# Interface variants of a minibinder against a bacterial ferredoxin-type protein

The target is a bacterial 4Fe-4S ferredoxin-type domain-containing protein.

Target sequence: MSNEIVEVDFQLPAIKVINHLCKGCGLCIEHCPKNCIEFSGKFNQLGYDYAQYNGEGCTGCSICFYACPEPGAIEVYKKVKGE

Starting minibinder sequence: SRYNRMRRLLARLHDAMERAVETGDIKEAAILMHDILEMMPDYEAEREFGRGFGDLIQYHHLARKDPRFRRRYRRVLRRFRREGLRLIDMMEQ

Modelled complex:
């Protein structure tokens, strides 16, 4: 899927962790400069304490996406640059 | 200029990441990287710089776990800075 504008019911920018793909390594949490990602305290079907967005503070910098070793586990929602 | 500001931030990022292998404290580097990424003129520039930082994060993680990777980490860090300066030079043209 190419880059598309998606209608969402939450404030942008934001991130989403695809919880069944997360293996709980914590790199996204450590490297988030706004401290807006935390361990959920819940376990996915593979037994990992997956990360989650805590709901506010995200600037859309995508560091968490680049830090995550699991393909597709983090999605970043933000406005398109260059306008 | 904004490109000279990017270069100064990149130098500070390099120094922060160099210290982070010993200290384990990467928050200064994450903040500096955030500021650099917000200054990128378009998504392609942001993505190229971000991919390089992602690679650096992986090698930092390895070097923290196993001291045998520390020289390799420092080599990757120098390459990251060199490539970052090249990208800034290209954007300024």
């Amino acid at each position: 899927m190419s880059n598309e504008i998606v209608e969402v019911d939450f404030q942008l920018p934001a991130i989403k962790v695809i919880n069944h793909l997360c293996k709980g390594c914590g790199l996204c949490i450590e490297h988030c400069p706004k401290n807006c990602i935390e361990f959920s305290g819940k376990f996915n079907q593979l037994g990992y304490d997956y990360a989650q967005y805590n709901g506010e503070g995200c600037t859309g910098c995508s560091i968490c996406f680049y830090a995550c070793p699991e393909p597709g586990a983090i999605e970043v929602y933000k406005k398109v640059k260059g306008e | 200029s904004r490109y000279n500001r990017m270069r100064r931030l990149l130098a500070r990022l390099h120094d922060a990441m160099e210290r982070a292998v010993e200290t384990g404290d990467i928050k200064e580097a994450a903040i500096l990287m955030h500021d650099i990424l917000e200054m990128m003129p378009d998504y392609e520039a942001e993505r190229e710089f971000g991919r390089g930082f992602g690679d650096l994060i992986q090698y930092h993680h390895l070097a923290r776990k196993d001291p045998r990777f520390r020289r390799r980490y420092r080599r990757v860090l120098r390459r990251f800075r060199r490539e970052g300066l090249r990208l800034i030079d290209m954007m300024e043209q």

All structures and effects described here are computed from predicted models of the binding interface, not measured.

(1) The first variant carries E46W in helix 3 of the binder, where Glu46 forms salt bridges with target Lys78 and Lys81. The predicted effect is negative. Trp46 lies against target Ser62, Tyr66 and Lys78, but the salt bridges disappear, as does a backbone hydrogen bond from binder Met40 to Lys81. The bulky ring probably disturbs more than it adds, and the starting sequence remains the working design.

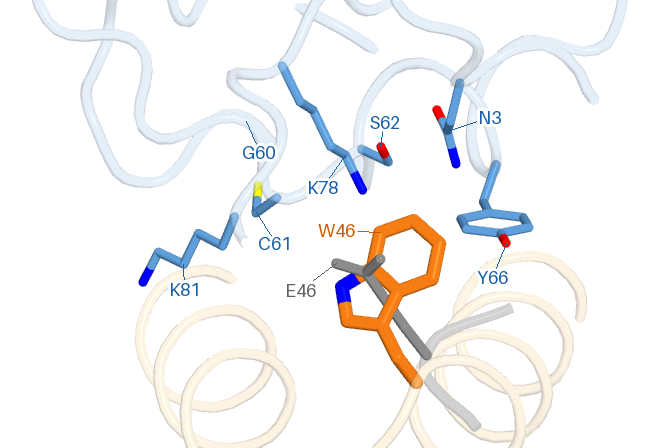
E46W, with the old side chain in gray, the new one in orange and target residues, including Ser62, Tyr66, Lys78 and Lys81, in blue. In every panel, a dashed line is a polar contact in that particular model; some don't hold up in repeat predictions, and the text doesn't count them.

(2) I26L alters a binder loop residue that rests on target Glu30 and His31. The edit is predicted to weaken binding. Leu26 keeps both partners, but binder His34 loses its packing with target Thr59, and binder Phe53 with target Ile63. Moving the side-chain branch away from the backbone may shift how the binder sits.

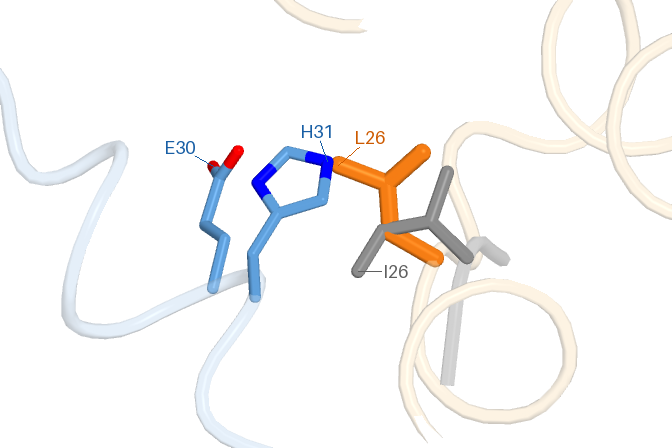
I26L beside target Glu30 and His31.

(3) F53W enlarges a helix 3 ring that contacts target Ile63. This variant is a poorer predicted binder. Trp53 only grazes target His31, Ile63 and Tyr66, and binder Arg51 parts from Tyr66, suggesting that the indole fits badly between the two proteins.

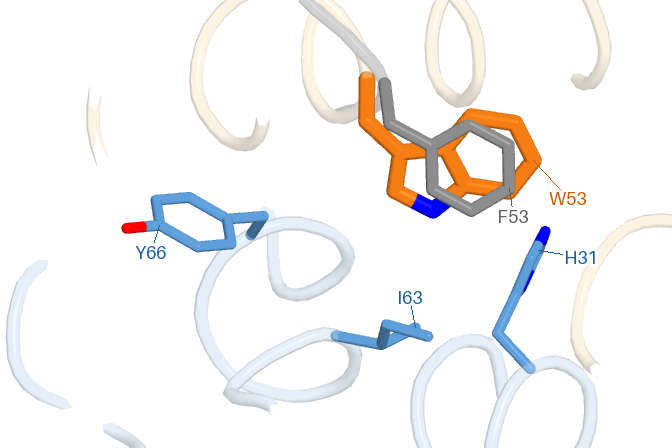
F53W with target His31, Ile63 and Tyr66.

(4) A30W replaces a helix 2 alanine whose methyl group meets target His31. The edit is predicted to be severely damaging. Trp30 cannot be placed reliably, so its contacts are unknown, though a site that suits alanine plausibly lacks room for it.

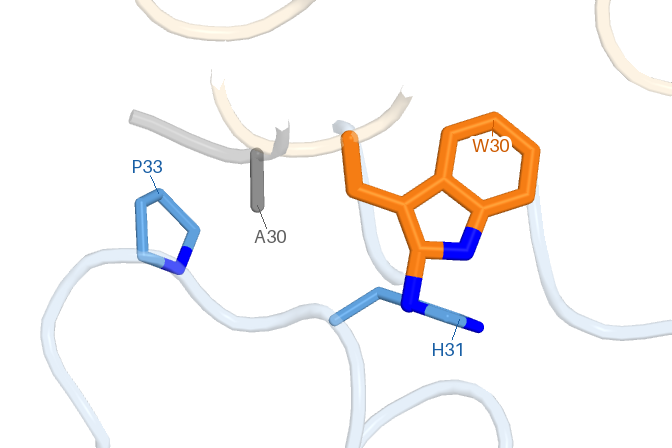
A30W near target His31 and Pro33.

(5) In helix 3, I57L exchanges the isoleucine lying against target His31 and Ala67 for its isomer. The predicted effect is negative. Leu57 touches the same residues, but binder Ala30 loses contact with His31, so shape appears to matter here as well as hydrophobicity.

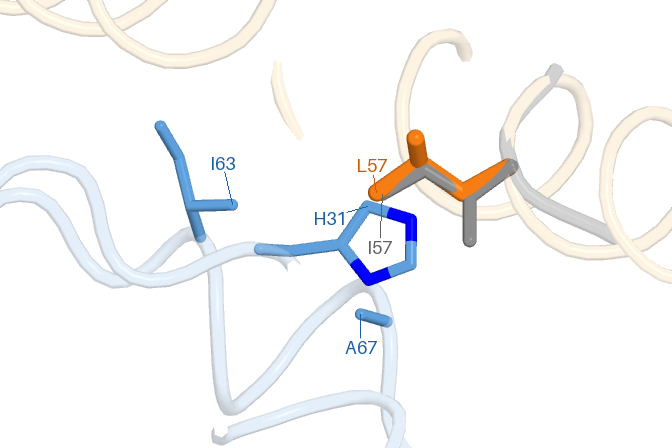
I57L among target His31, Ile63 and Ala67.

(6) I31N/E38M changes two helix 2 residues: Ile31 skims target Pro33, and Glu38 scarcely reaches target Thr59 and Lys81. The pair is predicted to be advantageous and enters the working design. Asn31 stays peripheral, while Met38 settles against target Cys61 and binder Phe53 leaves target Ile63. The new nonpolar contact is a plausible cause, but neither edit is tested alone.

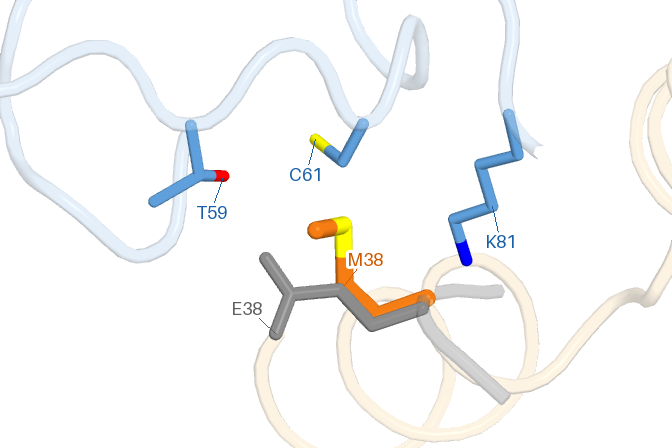
E38M with target Thr59, Cys61 and Lys81.

(7) I57N puts a polar amide where Ile57 now contacts target Leu27, His31 and Ala67. The variant is a much poorer predicted binder. Asn57 hydrogen-bonds to His31 but gives up the nonpolar packing, and binder Gln58 loses its hydrogen bond to the Ala67 backbone. Contacts gained elsewhere apparently cannot make up for uncovering this hydrophobic patch.

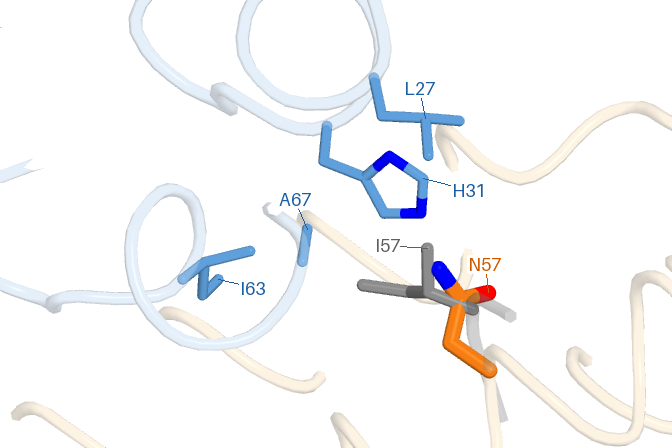
I57N facing target Leu27, His31, Ile63 and Ala67.

(8) I26V shortens the loop residue lying on target Glu30 and His31. It is predicted to strengthen binding and is carried forward. Val26 has the same partners, so the contacts do not explain the gain. Unlike leucine, valine retains isoleucine's branch next to the backbone, and it may fit more easily for being smaller.

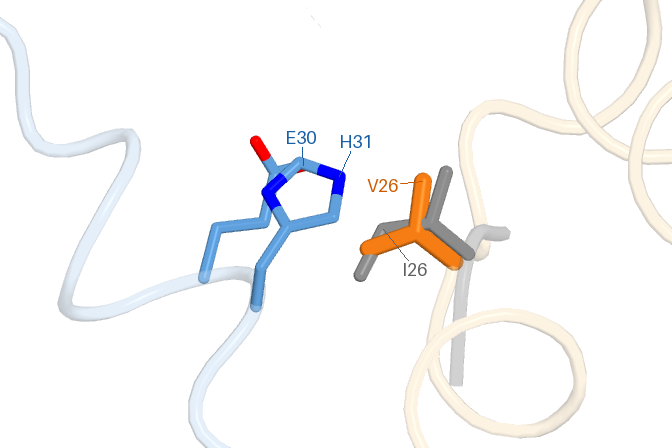
I26V beside target Glu30 and His31.

(9) E46V removes a carboxylate that, in the working design, hydrogen-bonds to target Ser62 and pairs with target Lys78. The edit is predicted to be tolerated, but brings no gain and is not kept. Val46 merely brushes target Tyr66. The charge pair thus seems dispensable, which points to bulk as the difficulty with tryptophan.

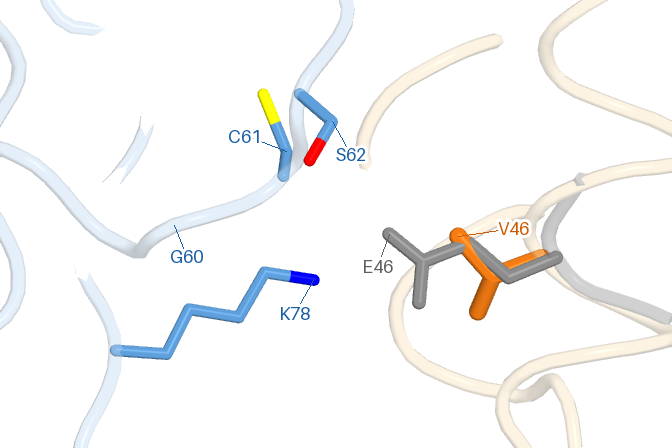
E46V near target Ser62 and Lys78.

(10) H34F/G50F introduces two aromatic rings. His34 in helix 2 sits against target Pro33, Lys34, Thr59 and Cys61 and hydrogen-bonds to Thr59, while Gly50 in helix 3 hardly meets target Tyr66. Together the edits are predicted to be damaging. Phe34 preserves the packing without the hydrogen bond, and Phe50 reaches target Ser62, Ile63 and Tyr66. Binder Lys27 and Ala30 gain contacts, whereas Met38, Arg51 and Gln58 lose some. Either the missing bond or crowding by Phe50 could be responsible.

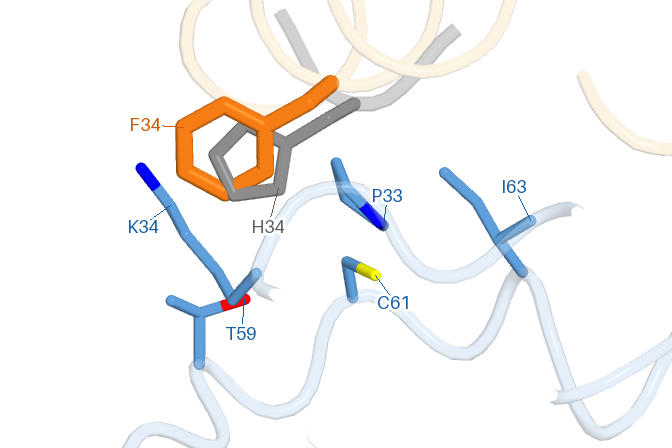
H34F among target Pro33, Lys34, Thr59 and Cys61.

(11) I57K places a lysine where isoleucine covers target Leu27, His31 and Ala67. The predicted effect is strongly negative. Lys57 engages only His31, through packing and a hydrogen bond, and binder Arg51, Gln58 and His61 all lose target contacts. As with asparagine, a polar group seems a poor exchange for nonpolar cover.

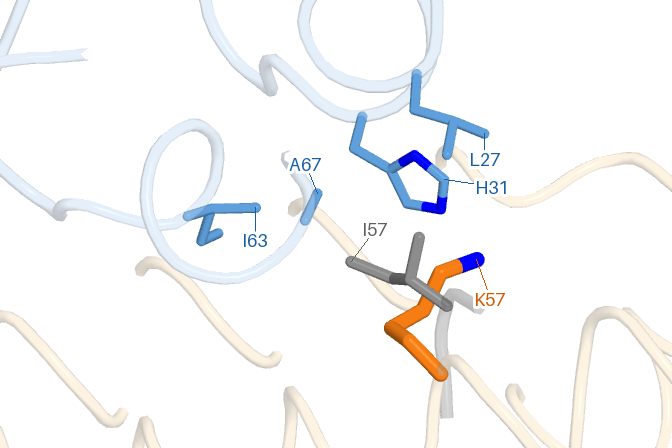
I57K facing target Leu27, His31, Ile63 and Ala67.

(12) R51K swaps one basic residue for another where helix 3 leans on target Tyr66. Predicted binding is essentially unchanged, and the working design keeps arginine. Lys51 also rests on Tyr66, presumably because either long side chain can lie along the ring.

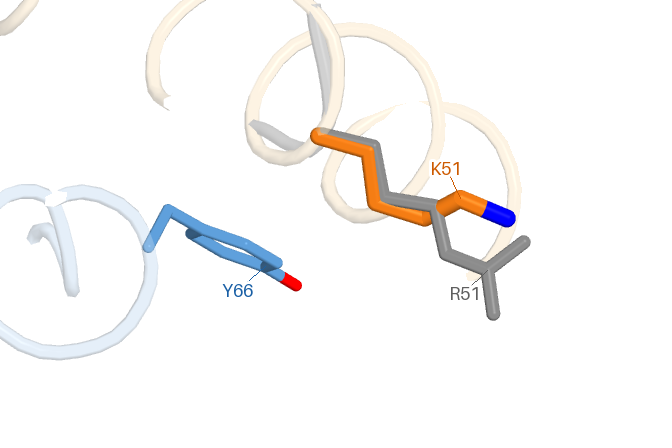
R51K next to target Tyr66.

(13) F53V replaces a helix 3 ring that has no persistent target contact in the working design. The variant is a better predicted binder and becomes the working design. Val53 makes no consistent contact either, so the interface offers no direct explanation, although a smaller side chain might let the helices settle more comfortably.

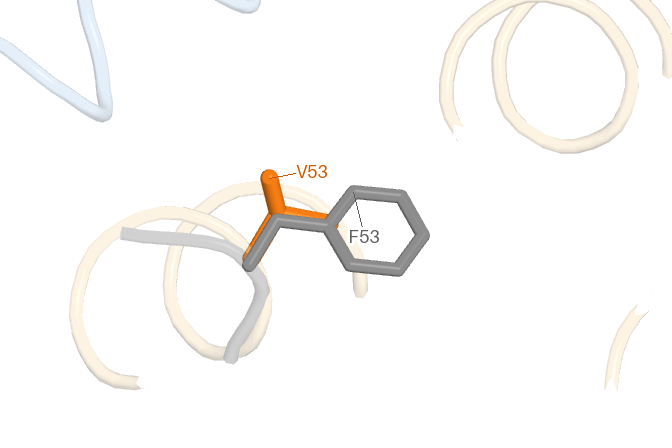
F53V, with no target residue close enough to be drawn.

(14) N31M changes a helix 2 residue at the fringe of target Pro33. The predicted effect is neutral, and Asn31 stays. Met31 is equally marginal, which suggests that this position matters little and hints that Met38 supplied the gain in variant 6.

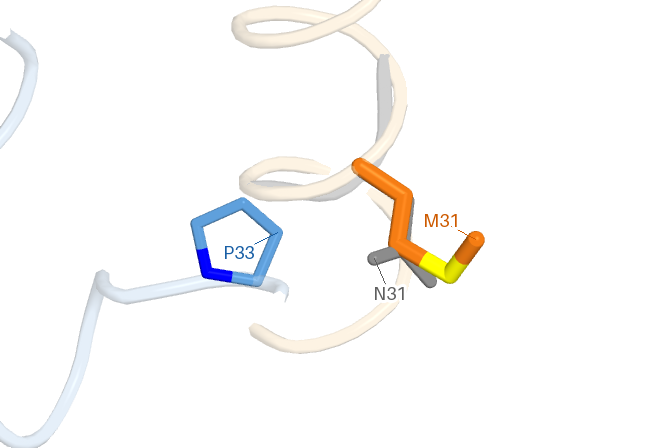
N31M near target Pro33.

(15) G54R adds a long side chain where helix 3 only lightly meets target Tyr66 and Ala67. It is predicted to be tolerated, without benefit, and is not retained. Arg54 lies on Tyr66 and hydrogen-bonds to the target backbone at Phe65 and Tyr66. The cost of ordering and desolvating arginine may cancel these additions.

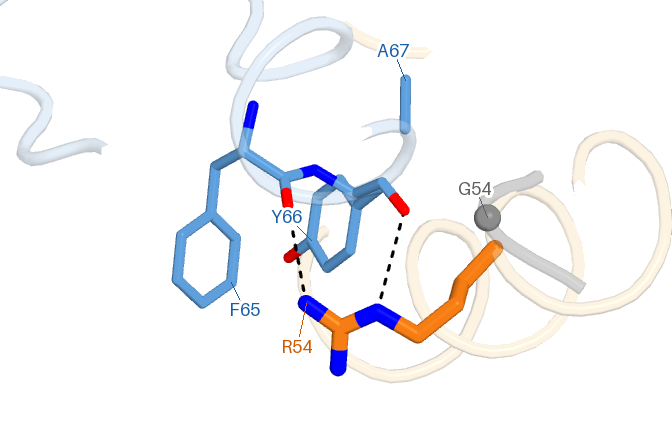
G54R with target Phe65, Tyr66 and Ala67.

(16) A30W is applied to the current working design, in which Ala30 still abuts target His31. It is predicted to weaken binding greatly. Trp30 now has a defined position against target His31 and Ile63, but binder Val26 loses target Glu30 and His31, and binder Ile57 loses target Leu27. Despite new contacts with target Tyr66 elsewhere, the ring probably wedges this end of the interface open.

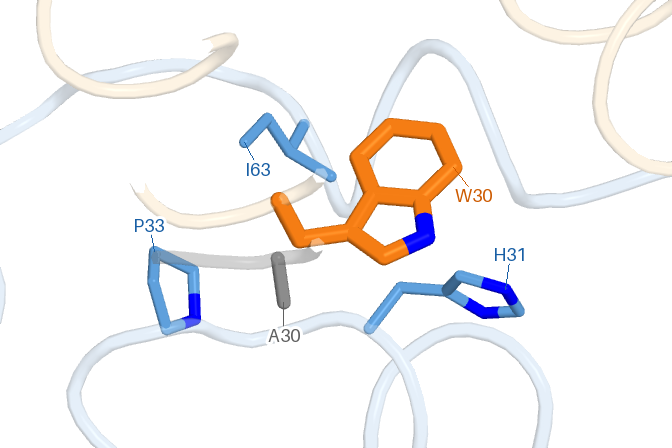
A30W among target His31, Pro33 and Ile63.

(17) Y43L alters a helix 3 residue in glancing contact with target Lys81. The variant is neither a better nor a poorer predicted binder, so Tyr43 remains. Leu43 just reaches target Val80, consistent with an edge position that contributes little.

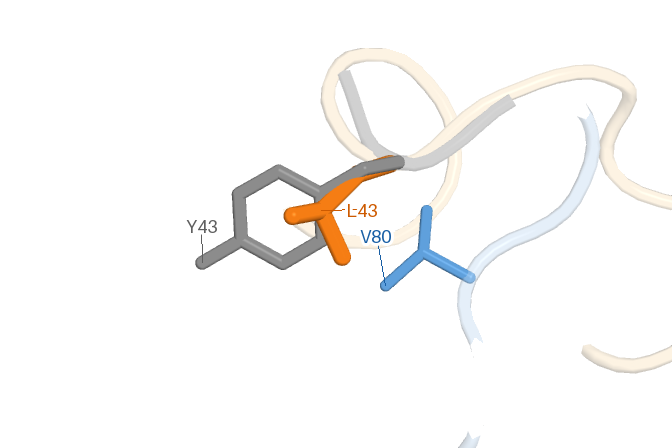
Y43L near target Val80.

(18) R47E/Q58H edits helix 3 twice. Arg47 grazes target Tyr66, while Gln58 hydrogen-bonds to the backbone of target Ala67 and rests on target Pro69. The pair is predicted to leave binding about the same and is not adopted. Glu47 remains peripheral, and His58 keeps the hydrogen bond without the Pro69 contact, suggesting that the bond may be the more useful interaction.

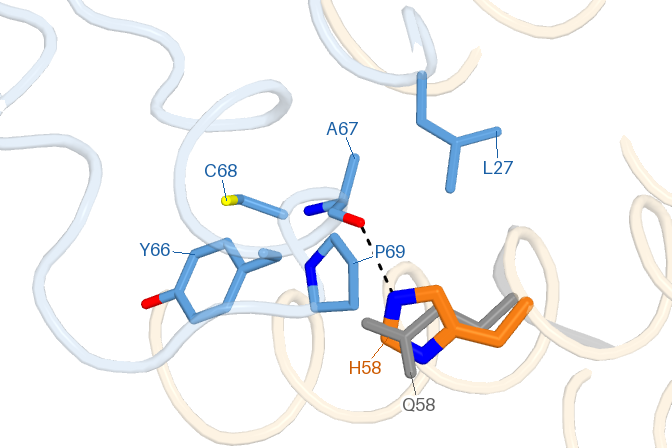
Q58H with target Tyr66, Ala67, Cys68 and Pro69.

(19) I57M/Q58D changes both Ile57, which spans target Leu27, His31 and Ala67, and Gln58, which engages target Ala67 and Pro69. The combination is predicted to be highly damaging. Met57 keeps His31 and Ala67 but loses Leu27, and Asp58 makes no lasting contact, although binder Met38 gains a backbone hydrogen bond to target Lys81. Aspartate is short and cannot donate a hydrogen bond to a backbone carbonyl, but its effect cannot be separated from that of methionine.

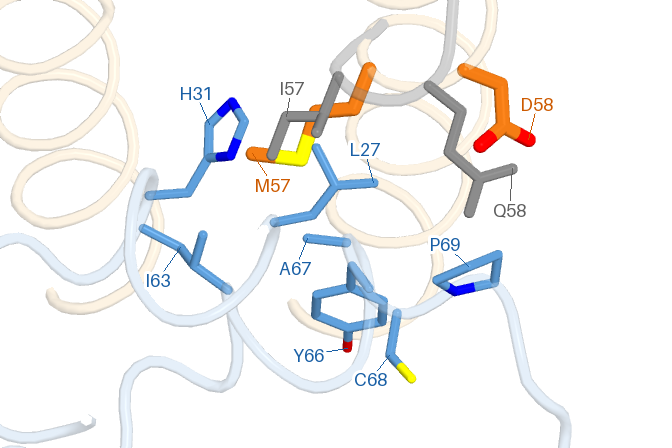
I57M/Q58D facing target Leu27, His31, Ala67 and Pro69.

The best design overall carries I26V/I31N/E38M/F53V. It is a far better predicted binder than the starting design, and its interface is modelled with confidence.

Final sequence: SRYNRMRRLLARLHDAMERAVETGDVKEAANLMHDILMMMPDYEAEREFGRGVGDLIQYHHLARKDPRFRRRYRRVLRRFRREGLRLIDMMEQ

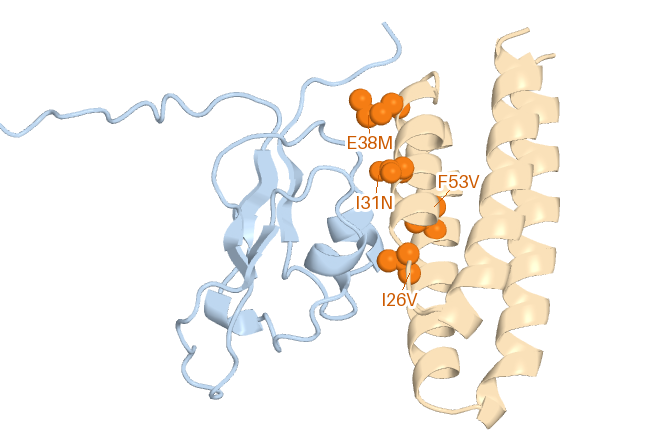
The final complex, with the target in pale blue, the binder in pale orange and side chains that differ from the start as orange spheres.

The predictions favor a binder that fits closely over target Leu27, Glu30, His31 and Ala67, using isoleucine at position 57, a small residue such as alanine at 30 and a compact valine at 26. Along helix 2, the favored design places Met33 and Leu37 against target Ile63, Met38 against target Cys61, and His34 where it can both pack on the target loops and hydrogen-bond to Thr59. In helix 3, a long side chain at 51 suits target Tyr66, a hydrogen-bond donor at 58 appears to suit the Ala67 backbone, and valine is preferred to an aromatic ring at 53.

Binder positions 31, 43, 47 and 54 accept the substitutions tried, and the salt bridge from Glu46 seems optional. The predictions disfavor tryptophan at 46 or 53 and leucine at 26 or 57, and most strongly bulk at 30, a polar or charged residue at 57, and the I57M/Q58D combination.